Replacements in an antibody Fv against a DUF1858 domain-containing protein

The target is a DUF1858 domain-containing protein from Chloroflexota: MKDEIVAHSLPTSDMTVAEVLEYWPETVSVFQDFKTACVGCVMAPFDTMSDVARIYQLELSEIIEALHRAVKMADQDGGPATD

The starting Fv, numbered sequentially along its heavy and light chains, is: VH: QVQLQESGPGLVAPSQSLSITCTVSGFSLENNVDNWVRQPPGKGLEWLGMILSNGRTYYNSALKSRLSISKDNSKSQVFLKMNSLHTDDTARYYCARNYEGGITYWGQGTTVTVSS VL: DIVLTQSPASLSASVGETVTITCRASGNVVFLLAWYQQKQGKSPQLLVYYISNLADGVPSRFSGSGSGTQYSLKINSLQPDDFGSYYCQHVSPSVTFGGGTKLEIK

Computed backbone of the complex, before any changes:
């Protein structure tokens, strides 16, 4: 169900890696970039974004901003389609 | 080292409920995610559901109305309940814990037979 | 939910041969695809996660690959211990297993 009650839903800190990728497949590059930049970061499917930040000592705000950028850029490239 | 052991009723009548307990011992992870998976005789693996460290659950959509997964962290136990059993629910039931990118630690499984 | 269709359903091969097992997804699988081995009478064991990462202790003669809707597990130089069943798996966030491939000694 990609069309939620909230029309402008974005990734949140309590979502898991698997949920973010399911709802916004375009975010795959964000996770790959973190895996490359963060040696030993597995990005386990059922860690929340908050878990990832805590476990790997990353800034949660930076993770969320990167995810939001990837979602917003896909919206610009894809036009007005709802996702 | 993580070890999981399933304990279940063995034989259950149709229309009754199934309860299985998974007891987990050994090293604890930062984020424990425990799964239930079953395998009917001679058939493939079927994921039933899981429970995260924070208590959040996910279920196989085809079985969701009949399933309940819960846990007791103080006893290191995870529970599966399945209602309204059919003979097709006869299977070996596994509990299993995620590690890194997959379901890495498995119990030996317990066989449940649903028969009158 | 994504459906995973494995092929072949069963396969006979000799020790020393190289085999490939495939997993076709009904939709795109991003990178949350794994492979499991189950020997007769035993619990499943994780072999590969994230398409191509080998789990700890898995010999390098196993390799995973694929993209989009097509994924493969390759086993080079089969050993006697490799015979059993193989399952692909996807996470979304529910978990889906493929139907399995039984690898038998010829």
């Amino acid at each position: 169900m990609k069309d939620e009650i909230v029309a402008h839903s974005l990734p949140t800190s309590d979502m898991t890696v698997a949920e973010v990728l399911e709802y916004w497949p375009e975010t795959v590059s964000v996770f790959q970039d973190f895996k490359t930049a963060c040696v030993g970061c597995v990005m386990a499917p059922f860690d929340t974004m908050s878990d990832v930040a805590r476990i790997y000592q990353l800034e949660l705000s930076e993770i969320i901003e990167a995810l939001h950028r990837a979602v917003k850029m896909a919206d610009q490239d894809g036009g007005p389609a709802t996702d | 080292q993580v070890q999981l052991q399933e304990s279940g009723p063995g034989l259950v009548a149709p229309s009754q409920s199934l309860s299985i307990t998974c007891t987990v011992s050994g090293f604890s992870l930062e984020n424990n995610v425990d799964n239930w998976v079953r395998q009917p005789p001679g058939k493939g693996l079927e994921w039933l559901g899981m429970i995260l460290s924070n208590g959040r659950t996910y279920y196989n959509s085809a079985l969701k109305s009949r399933l309940s997964i819960s846990k007791d962290n103080s006893k290191s136990q995870v529970f599966l309940k399945m209602n309204s059993l059919h003979t097709d629910d006869t299977a070996r039931y596994y509990c299993a814990r995620n590690y890194e990118g997959g379901i890495t630690y498995w119990g030996q499984g317990t066989t449940v037979t649903v028969s009158s | 939910d994504i459906v995973l269709t494995q092929s072949p359903a069963s396969l006979s091969a000799s020790v020393g041969e190289t085999v490939t097992i495939t997993c076709r997804a009904s939709g795109n699988v991003v990178f949350l695809l794994a492979w499991y081995q189950q020997k007769q009478g035993k619990s499943p064991q994780l072999l590969v996660y994230y398409i191509s990462n080998l789990a700890d202790g898995v010999p390098s003669r196993f390799s995973g690959s694929g993209s989009g809707t097509q994924y493969s597990l390759k086993i080079n130089s089969l050993q006697p211990d490799d015979f059993g069943s193989y399952y692909c798996q996807h996470v979304s966030p529910s978990v889906t297993f493929g139907g399995g491939t039984k690898l038998e000694i010829k």

All structures and binding effects described here are predicted by computation, and none has been measured.

The first candidate changes heavy glycine 101 to aspartate and light leucine 32 to tyrosine. The glycine grazes target Val42 and Pro45, while the leucine rests against target Ala18, Leu21 and Pro45. Together these replacements are predicted to strongly disfavor binding, so the starting design remains the parent. No reliable pose emerges. Tyrosine may be too large for the leucine's niche, and aspartate brings a charge near nonpolar side chains.

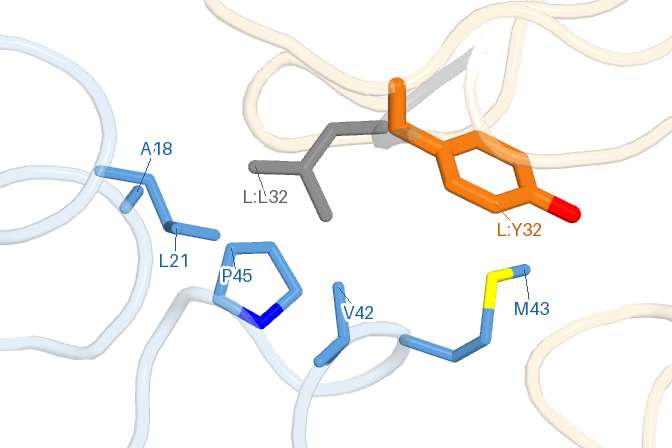
Light leucine 32 (gray) to tyrosine (orange), with target Ala18, Leu21, Val42, Met43 and Pro45 (blue). Dashes in these pictures mark polar contacts in a single prediction; the discussion ignores those that don't recur across predictions.

Next come heavy glutamate 30 to tyrosine and heavy asparagine 98 to isoleucine. The glutamate forms a salt bridge with target Arg54 and lies against Ile55; the asparagine only brushes target Phe46. The prediction classes this mutant as strongly affinity-reducing. The complex cannot be placed with confidence. Losing the charge pair is a plausible cause, though the isoleucine may contribute.

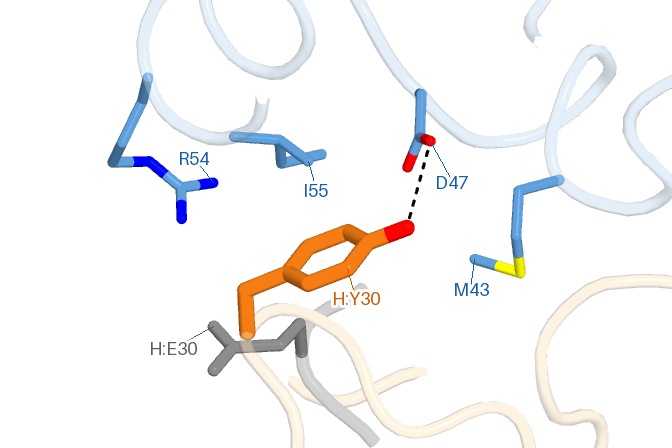
Heavy glutamate 30 to tyrosine, near target Asp47, Arg54 and Ile55.

Heavy asparagine 98 to histidine, at the edge of target Phe46, is paired with light leucine 32 to tyrosine, over target Ala18, Leu21 and Pro45. The model suggests that affinity ends up far lower than before, and it offers no dependable pose. Light Tyr32 has now fared badly with two different partners, which hints at crowding without isolating it.

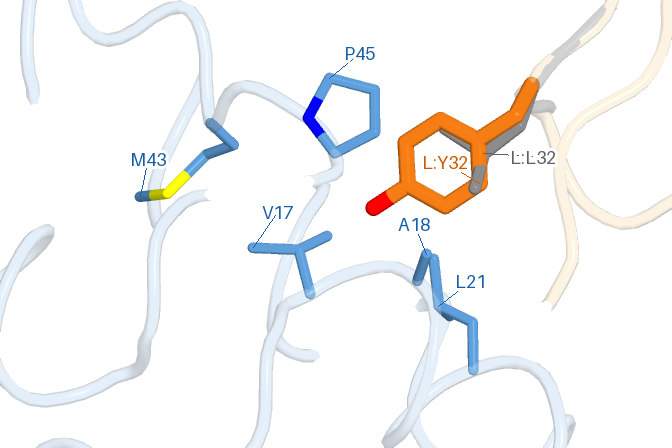
Light leucine 32 to tyrosine, overlaid on the parent's pose beside target Ala18, Leu21 and Pro45.

Another candidate takes heavy methionine 50 to aspartate and light proline 93 to isoleucine. The methionine contacts target Phe46, and the proline sits against target Glu19 and Glu22. Modeling suggests that the pair greatly loosens binding relative to the parent. No convincing arrangement is found. A carboxylate is a poor neighbor for a phenyl ring, and removing the proline could relax light CDR3.

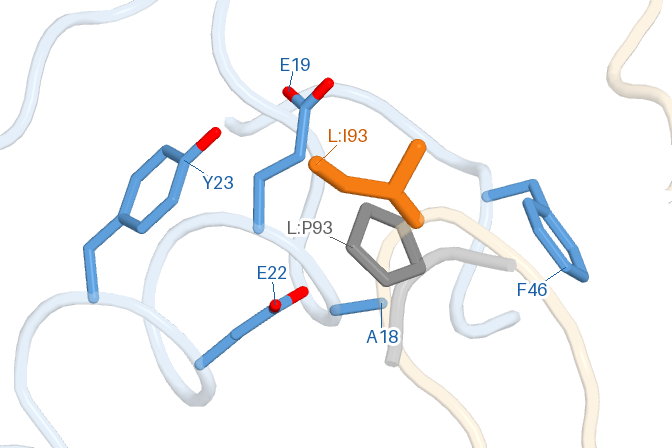
Light proline 93 to isoleucine, with target Glu19, Glu22 and Phe46.

Heavy threonine 57 to leucine and light serine 94 to arginine alter two residues with no lasting hold on the target. Were the binder to take on both, the expected result would be improved binding, and this candidate becomes the parent. Neither new side chain makes a consistent contact, so the contacts do not explain the gain. A positive charge might suit the acidic surface around target Glu19 and Glu22.

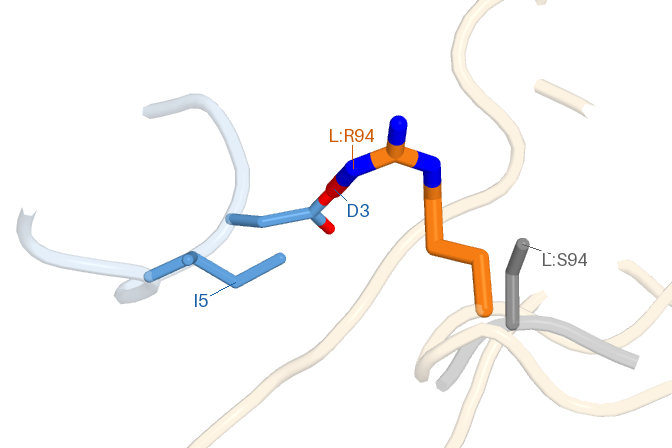
Light serine 94 to arginine, with target Asp3 and Ile5.

On this parent come heavy tyrosine 59 to histidine and heavy glutamate 100 to threonine. The tyrosine has no regular target partner, whereas the glutamate leans on target Val42. The replacements are predicted to weigh heavily against binding. The pose is unresolved, but threonine may be too short to reach the valine, or the tyrosine may have supported its own loop.

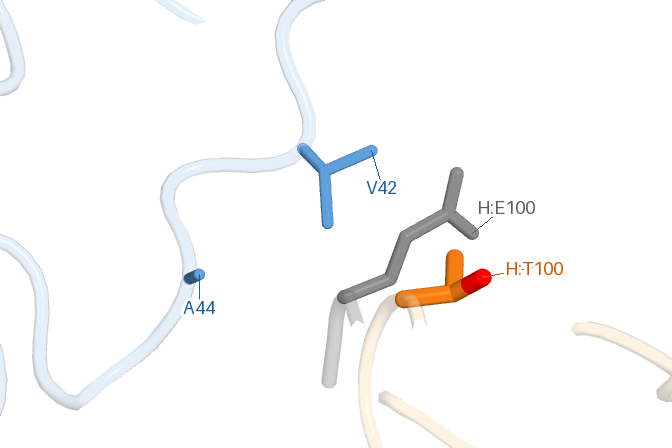
Heavy glutamate 100 to threonine, beside target Val42 and Ala44.

The next candidate changes light phenylalanine 31 to leucine and light valine 95 to serine. The phenylalanine covers target Leu21 and Val28, and in this parent the valine scarcely reaches target Phe46. The computed classification is affinity-enhancing, and both replacements are carried forward. Light Leu31 keeps the ring's two partners and adds target Gln32, while light Ser95 makes no stable contact.

Nearby, light Arg94 gains a salt bridge with target Glu22, light Val91 meets target Pro45, and light Pro93 trades target Glu19 for Phe46. Heavy Asn31 loses a hydrogen bond to the target Phe46 backbone, and light Tyr50 comes off target Pro45. The smaller side chains may let the light loops settle more favorably, though neither can be credited alone.

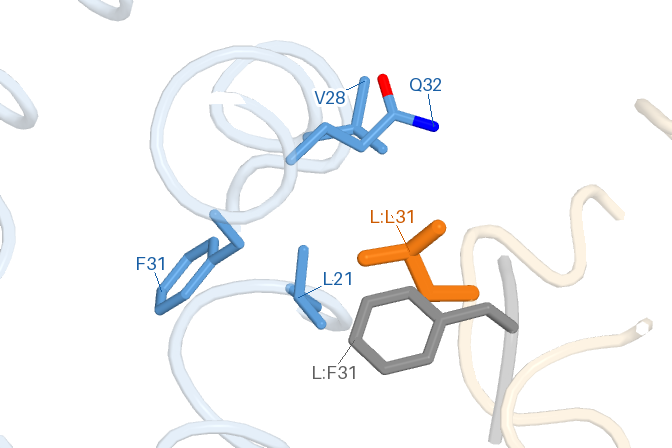
Light phenylalanine 31 to leucine, with target Leu21, Val28, Phe31 and Gln32.

Heavy glutamate 100 to aspartate and light valine 30 to glycine both remove carbon from the interface. The glutamate touches target Val42, and the valine lies on target Leu21, Pro25 and Val28. The model puts affinity far below the parent's and settles on no trustworthy pose. Glycine would leave that nonpolar patch uncovered, and aspartate may lack the glutamate's reach.

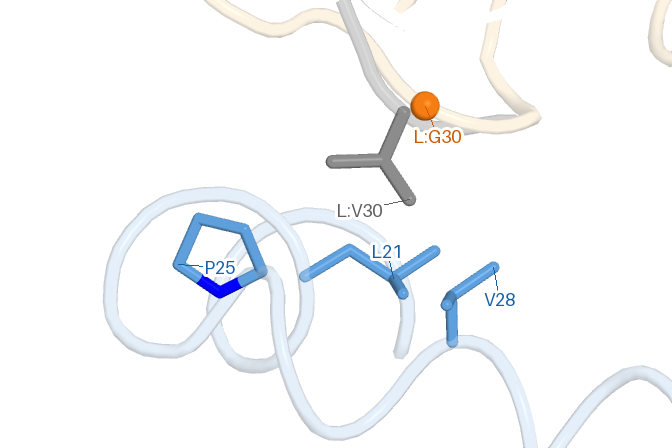
Light valine 30 to glycine, overlaid on the parent's pose beside target Leu21, Pro25 and Val28.

Light valine 30 to leucine comes with light serine 92 to alanine. The valine occupies the same patch of target Leu21, Pro25 and Val28, and the serine hydrogen-bonds to target Glu22. The modeled complex suggests tighter binding than the parent's, so both are kept. Light Leu30 holds the whole patch, while light Ala92 gives up the hydrogen bond and just skims target Ala18, Glu22 and Phe46.

Light Tyr50 picks up target Lys35, and light Pro93 shifts from target Phe46 to Glu19 and Glu22. Light Leu31 leaves target Leu21, and heavy Arg56 loses a hydrogen bond to the target Asp14 backbone. Leucine may fill the patch more completely, and the serine may be dispensable with light Arg94 already engaging target Glu22.

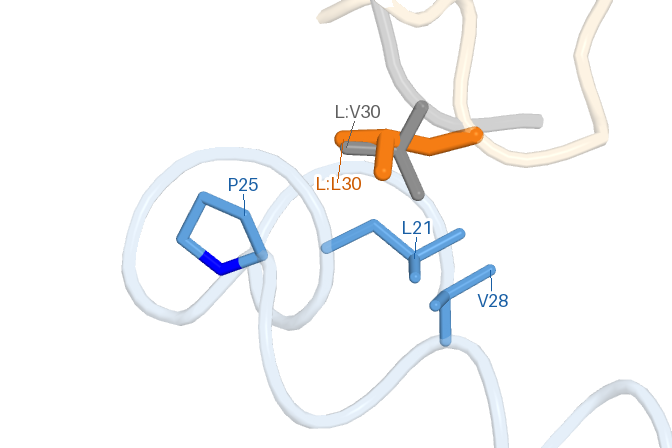
Light valine 30 to leucine, against target Leu21, Pro25 and Val28.

Heavy valine 33 to arginine and light proline 93 to tryptophan follow. The valine abuts target Phe46, and the proline fits against target Ala18, Glu19 and Glu22. Were the binder to adopt them, the predicted result would be a severe loss of binding. No credible complex forms in the model. Both side chains may be too bulky, and arginine also puts a charge beside the target's phenyl ring.

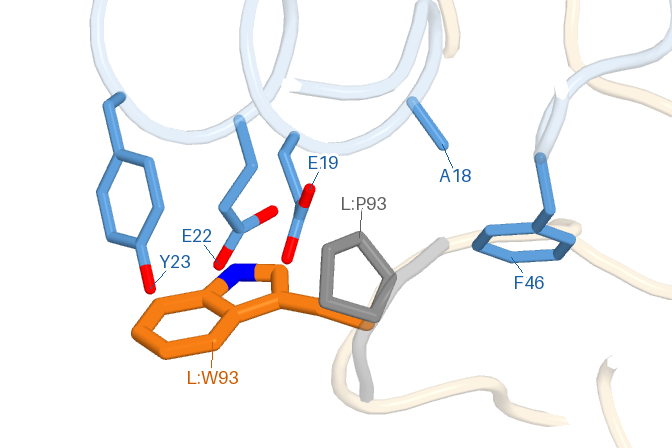
Light proline 93 to tryptophan, overlaid on the parent's pose near target Ala18, Glu19, Glu22 and Phe46.

The next pair is heavy glycine 101 to arginine and light tyrosine 50 to aspartate. The glycine lies at the fringe of target Val42 and Pro45. The tyrosine spans target Lys35, Met43 and Pro45 and hydrogen-bonds to that methionine's backbone. These replacements are computed to disfavor binding sharply, leaving the pose uncertain. Aspartate might pair with the lysine but cannot supply the ring's broad surface, and heavy position 101 may have little room for a side chain.

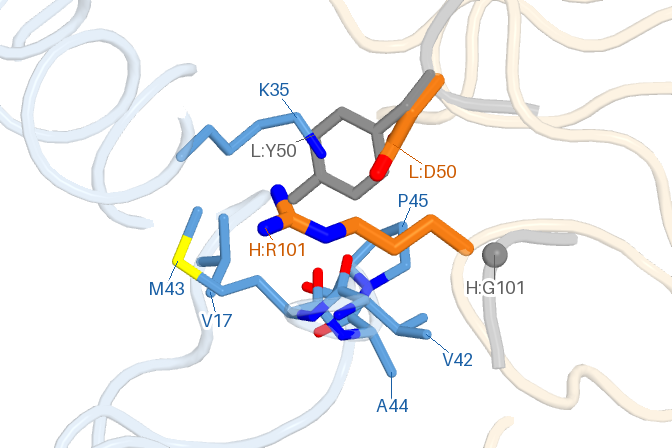
Light tyrosine 50 to aspartate and heavy glycine 101 to arginine, overlaid on the parent's pose with target Lys35, Val42, Met43 and Pro45.

Heavy tyrosine 58 to arginine is combined with light leucine 30 to threonine. The tyrosine lies against target Glu19 and hydrogen-bonds to it; the leucine covers target Leu21, Pro25 and Val28. This mutant is predicted to be strongly affinity-reducing. Heavy Arg58 hardly reaches the glutamate despite its opposite charge, light Thr30 loses target Leu21, and light Pro93 slips off target Ala18 and Glu19. A new hydrogen bond from light Asn53 to target Lys35 and contact between light Ala92 and target Phe46 apparently fail to compensate.

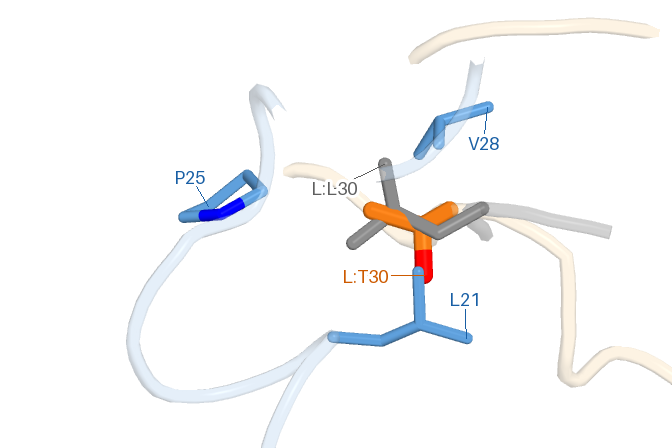
Light leucine 30 to threonine, with target Leu21, Pro25 and Val28.

Heavy tyrosine 58 to histidine again alters that partner of target Glu19, while light leucine 32 to valine shortens the residue on target Ala18, Leu21 and Pro45. The model suggests that affinity is left much lower than before. Heavy His58 preserves both interactions with the glutamate, but light Val32 retains only target Pro45. Target Leu21 passes from light Leu30 to Leu31, which loses target Val28, and target Val42 passes from heavy Glu100 to light Tyr50. The shorter valine seems the likelier cause.

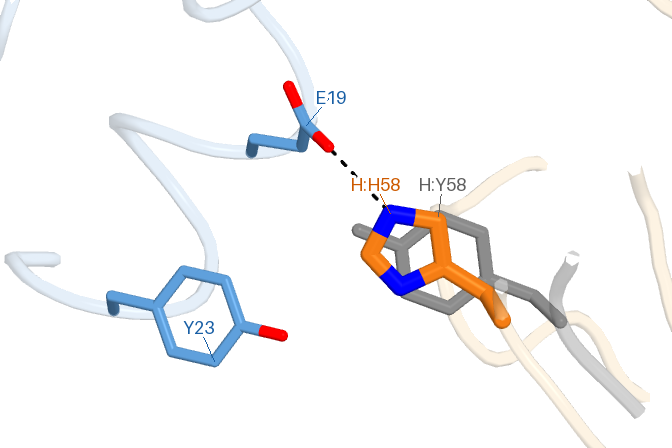
Heavy tyrosine 58 to histidine, beside target Glu19 and Tyr23.

Another candidate changes heavy leucine 52 to tyrosine and light leucine 30 to isoleucine. The heavy leucine touches target Phe46, and the light one target Leu21, Pro25 and Val28. The modeled complex points to much looser binding than the parent's. Light Ile30 keeps the same partners, whereas heavy Tyr52 leaves the phenylalanine for target Thr16 and Glu19, hydrogen-bonding to the threonine. Heavy Arg56 regains the target Asp14 backbone, but heavy Asn31 loses its bond to target Asp47 and light Tyr50 leaves target Lys35. The new polar contacts probably do not repay uncovering target Phe46.

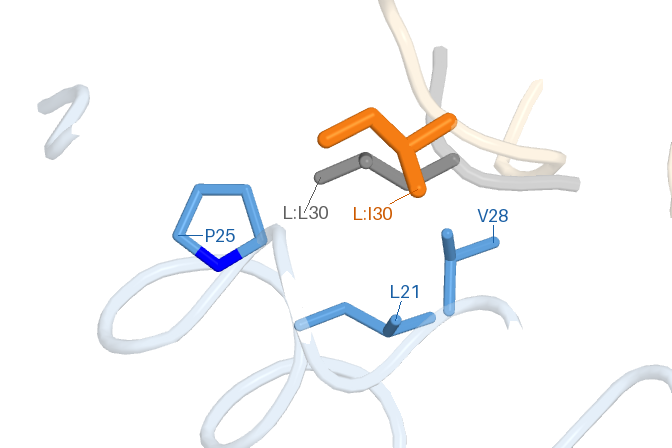
Light leucine 30 to isoleucine, with target Leu21, Pro25 and Val28.

Light leucine 30 to glycine and light leucine 31 to isoleucine change neighbors that together cover target Leu21, Pro25, Val28 and Gln32. Taking on both would be expected to cost a great deal of binding. There is no firm pose to inspect, but glycine again strips a side chain from the patch and may make the loop more mobile.

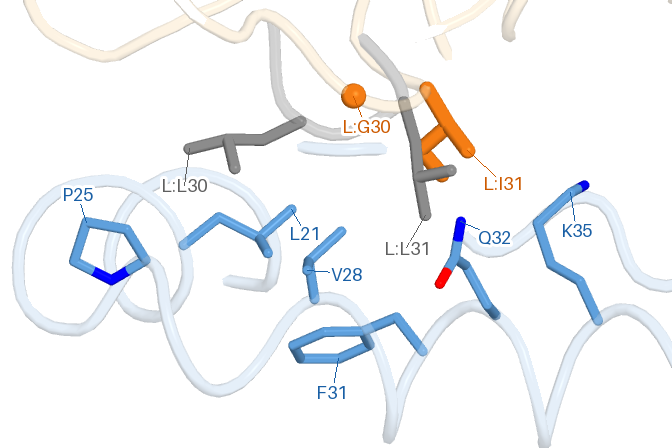
Light leucine 30 to glycine and leucine 31 to isoleucine, overlaid on the parent's pose with target Leu21, Pro25, Val28 and Gln32.

Light leucine 32 to isoleucine accompanies light arginine 94 to glycine. The leucine contacts target Ala18, Leu21 and Pro45, and the arginine forms the salt bridge with target Glu22. The pair is predicted to strongly disfavor binding. Light Ile32 keeps the leucine's partners, while light Gly94 has no persistent contact. The missing salt bridge is the simplest explanation, although isoleucine's different branching could also matter.

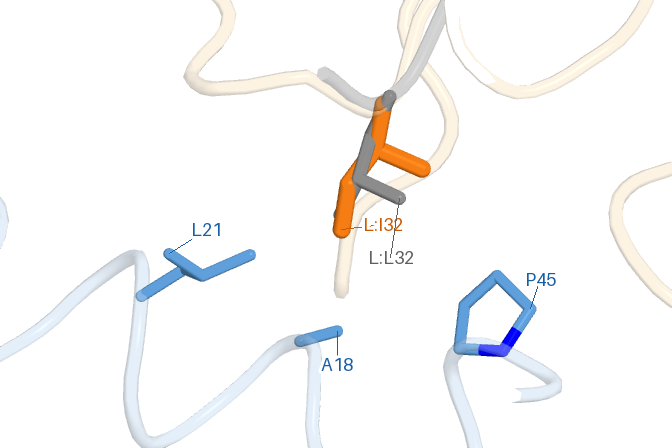
Light leucine 32 to isoleucine, against target Ala18, Leu21 and Pro45.

Light leucine 30 to glycine is also tried with light leucine 31 to phenylalanine. The first leucine lies on target Leu21, Pro25 and Val28, the second on target Val28 and Gln32. The computed classification is strongly affinity-reducing, with no well-defined pose. Phenylalanine was accommodated here in the starting design, so suspicion falls mainly on the glycine.

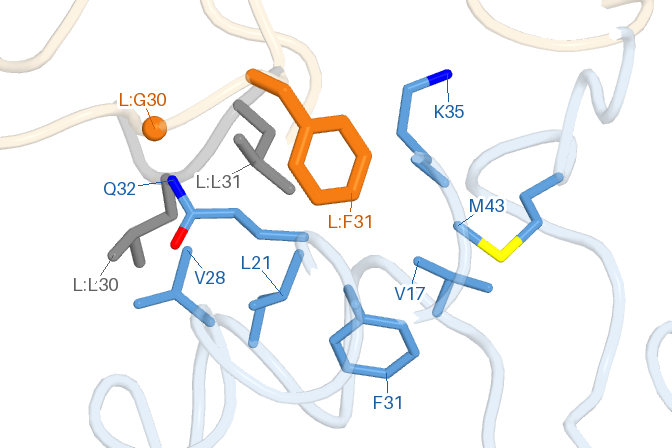
Light leucine 30 to glycine and leucine 31 to phenylalanine, overlaid on the parent's pose with target Leu21, Val28 and Gln32.

The best design carries heavy Leu57 and light Leu30, Leu31, Ala92, Arg94 and Ser95. Its interface is confidently modeled, and it is predicted to bind far better than the start: VH: QVQLQESGPGLVAPSQSLSITCTVSGFSLENNVDNWVRQPPGKGLEWLGMILSNGRLYYNSALKSRLSISKDNSKSQVFLKMNSLHTDDTARYYCARNYEGGITYWGQGTTVTVSS VL: DIVLTQSPASLSASVGETVTITCRASGNVLLLLAWYQQKQGKSPQLLVYYISNLADGVPSRFSGSGSGTQYSLKINSLQPDDFGSYYCQHVAPRSTFGGGTKLEIK

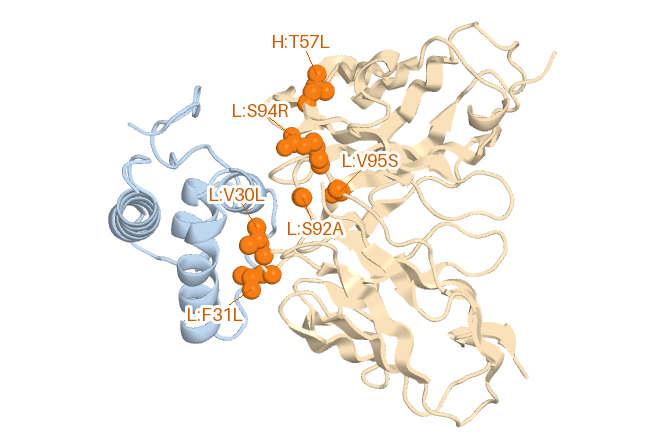
The whole final complex, with the target pale blue, the binder pale orange and the side chains that differ from the start as orange spheres.

The predictions favor closely fitted nonpolar side chains over two adjoining target surfaces. Leucines at light positions 30, 31 and 32 cover target Ala18, Leu21, Pro25, Val28 and Pro45. Heavy Val33, Met50 and Leu52 join light Val91 around target Phe46, while light Tyr50 provides an aromatic surface and a hydrogen bond at target Met43, and heavy Glu100 reaches target Val42.

Around these surfaces, the predictions favor complementary polar partners: light Arg94 for target Glu22, heavy Arg56 and Tyr58 for target Glu19, heavy Glu30 for target Arg54, and heavy Asn31 for target Asp47 and Asp51.

Because replacements always came in pairs, the preference at any one position is an inference. With that limit, the predictions argue against glycine at light 30 or 94, a larger or smaller residue at light 32, bulk in place of light Pro93, shortening heavy Glu100, and new charges beside target Pro45 and Phe46.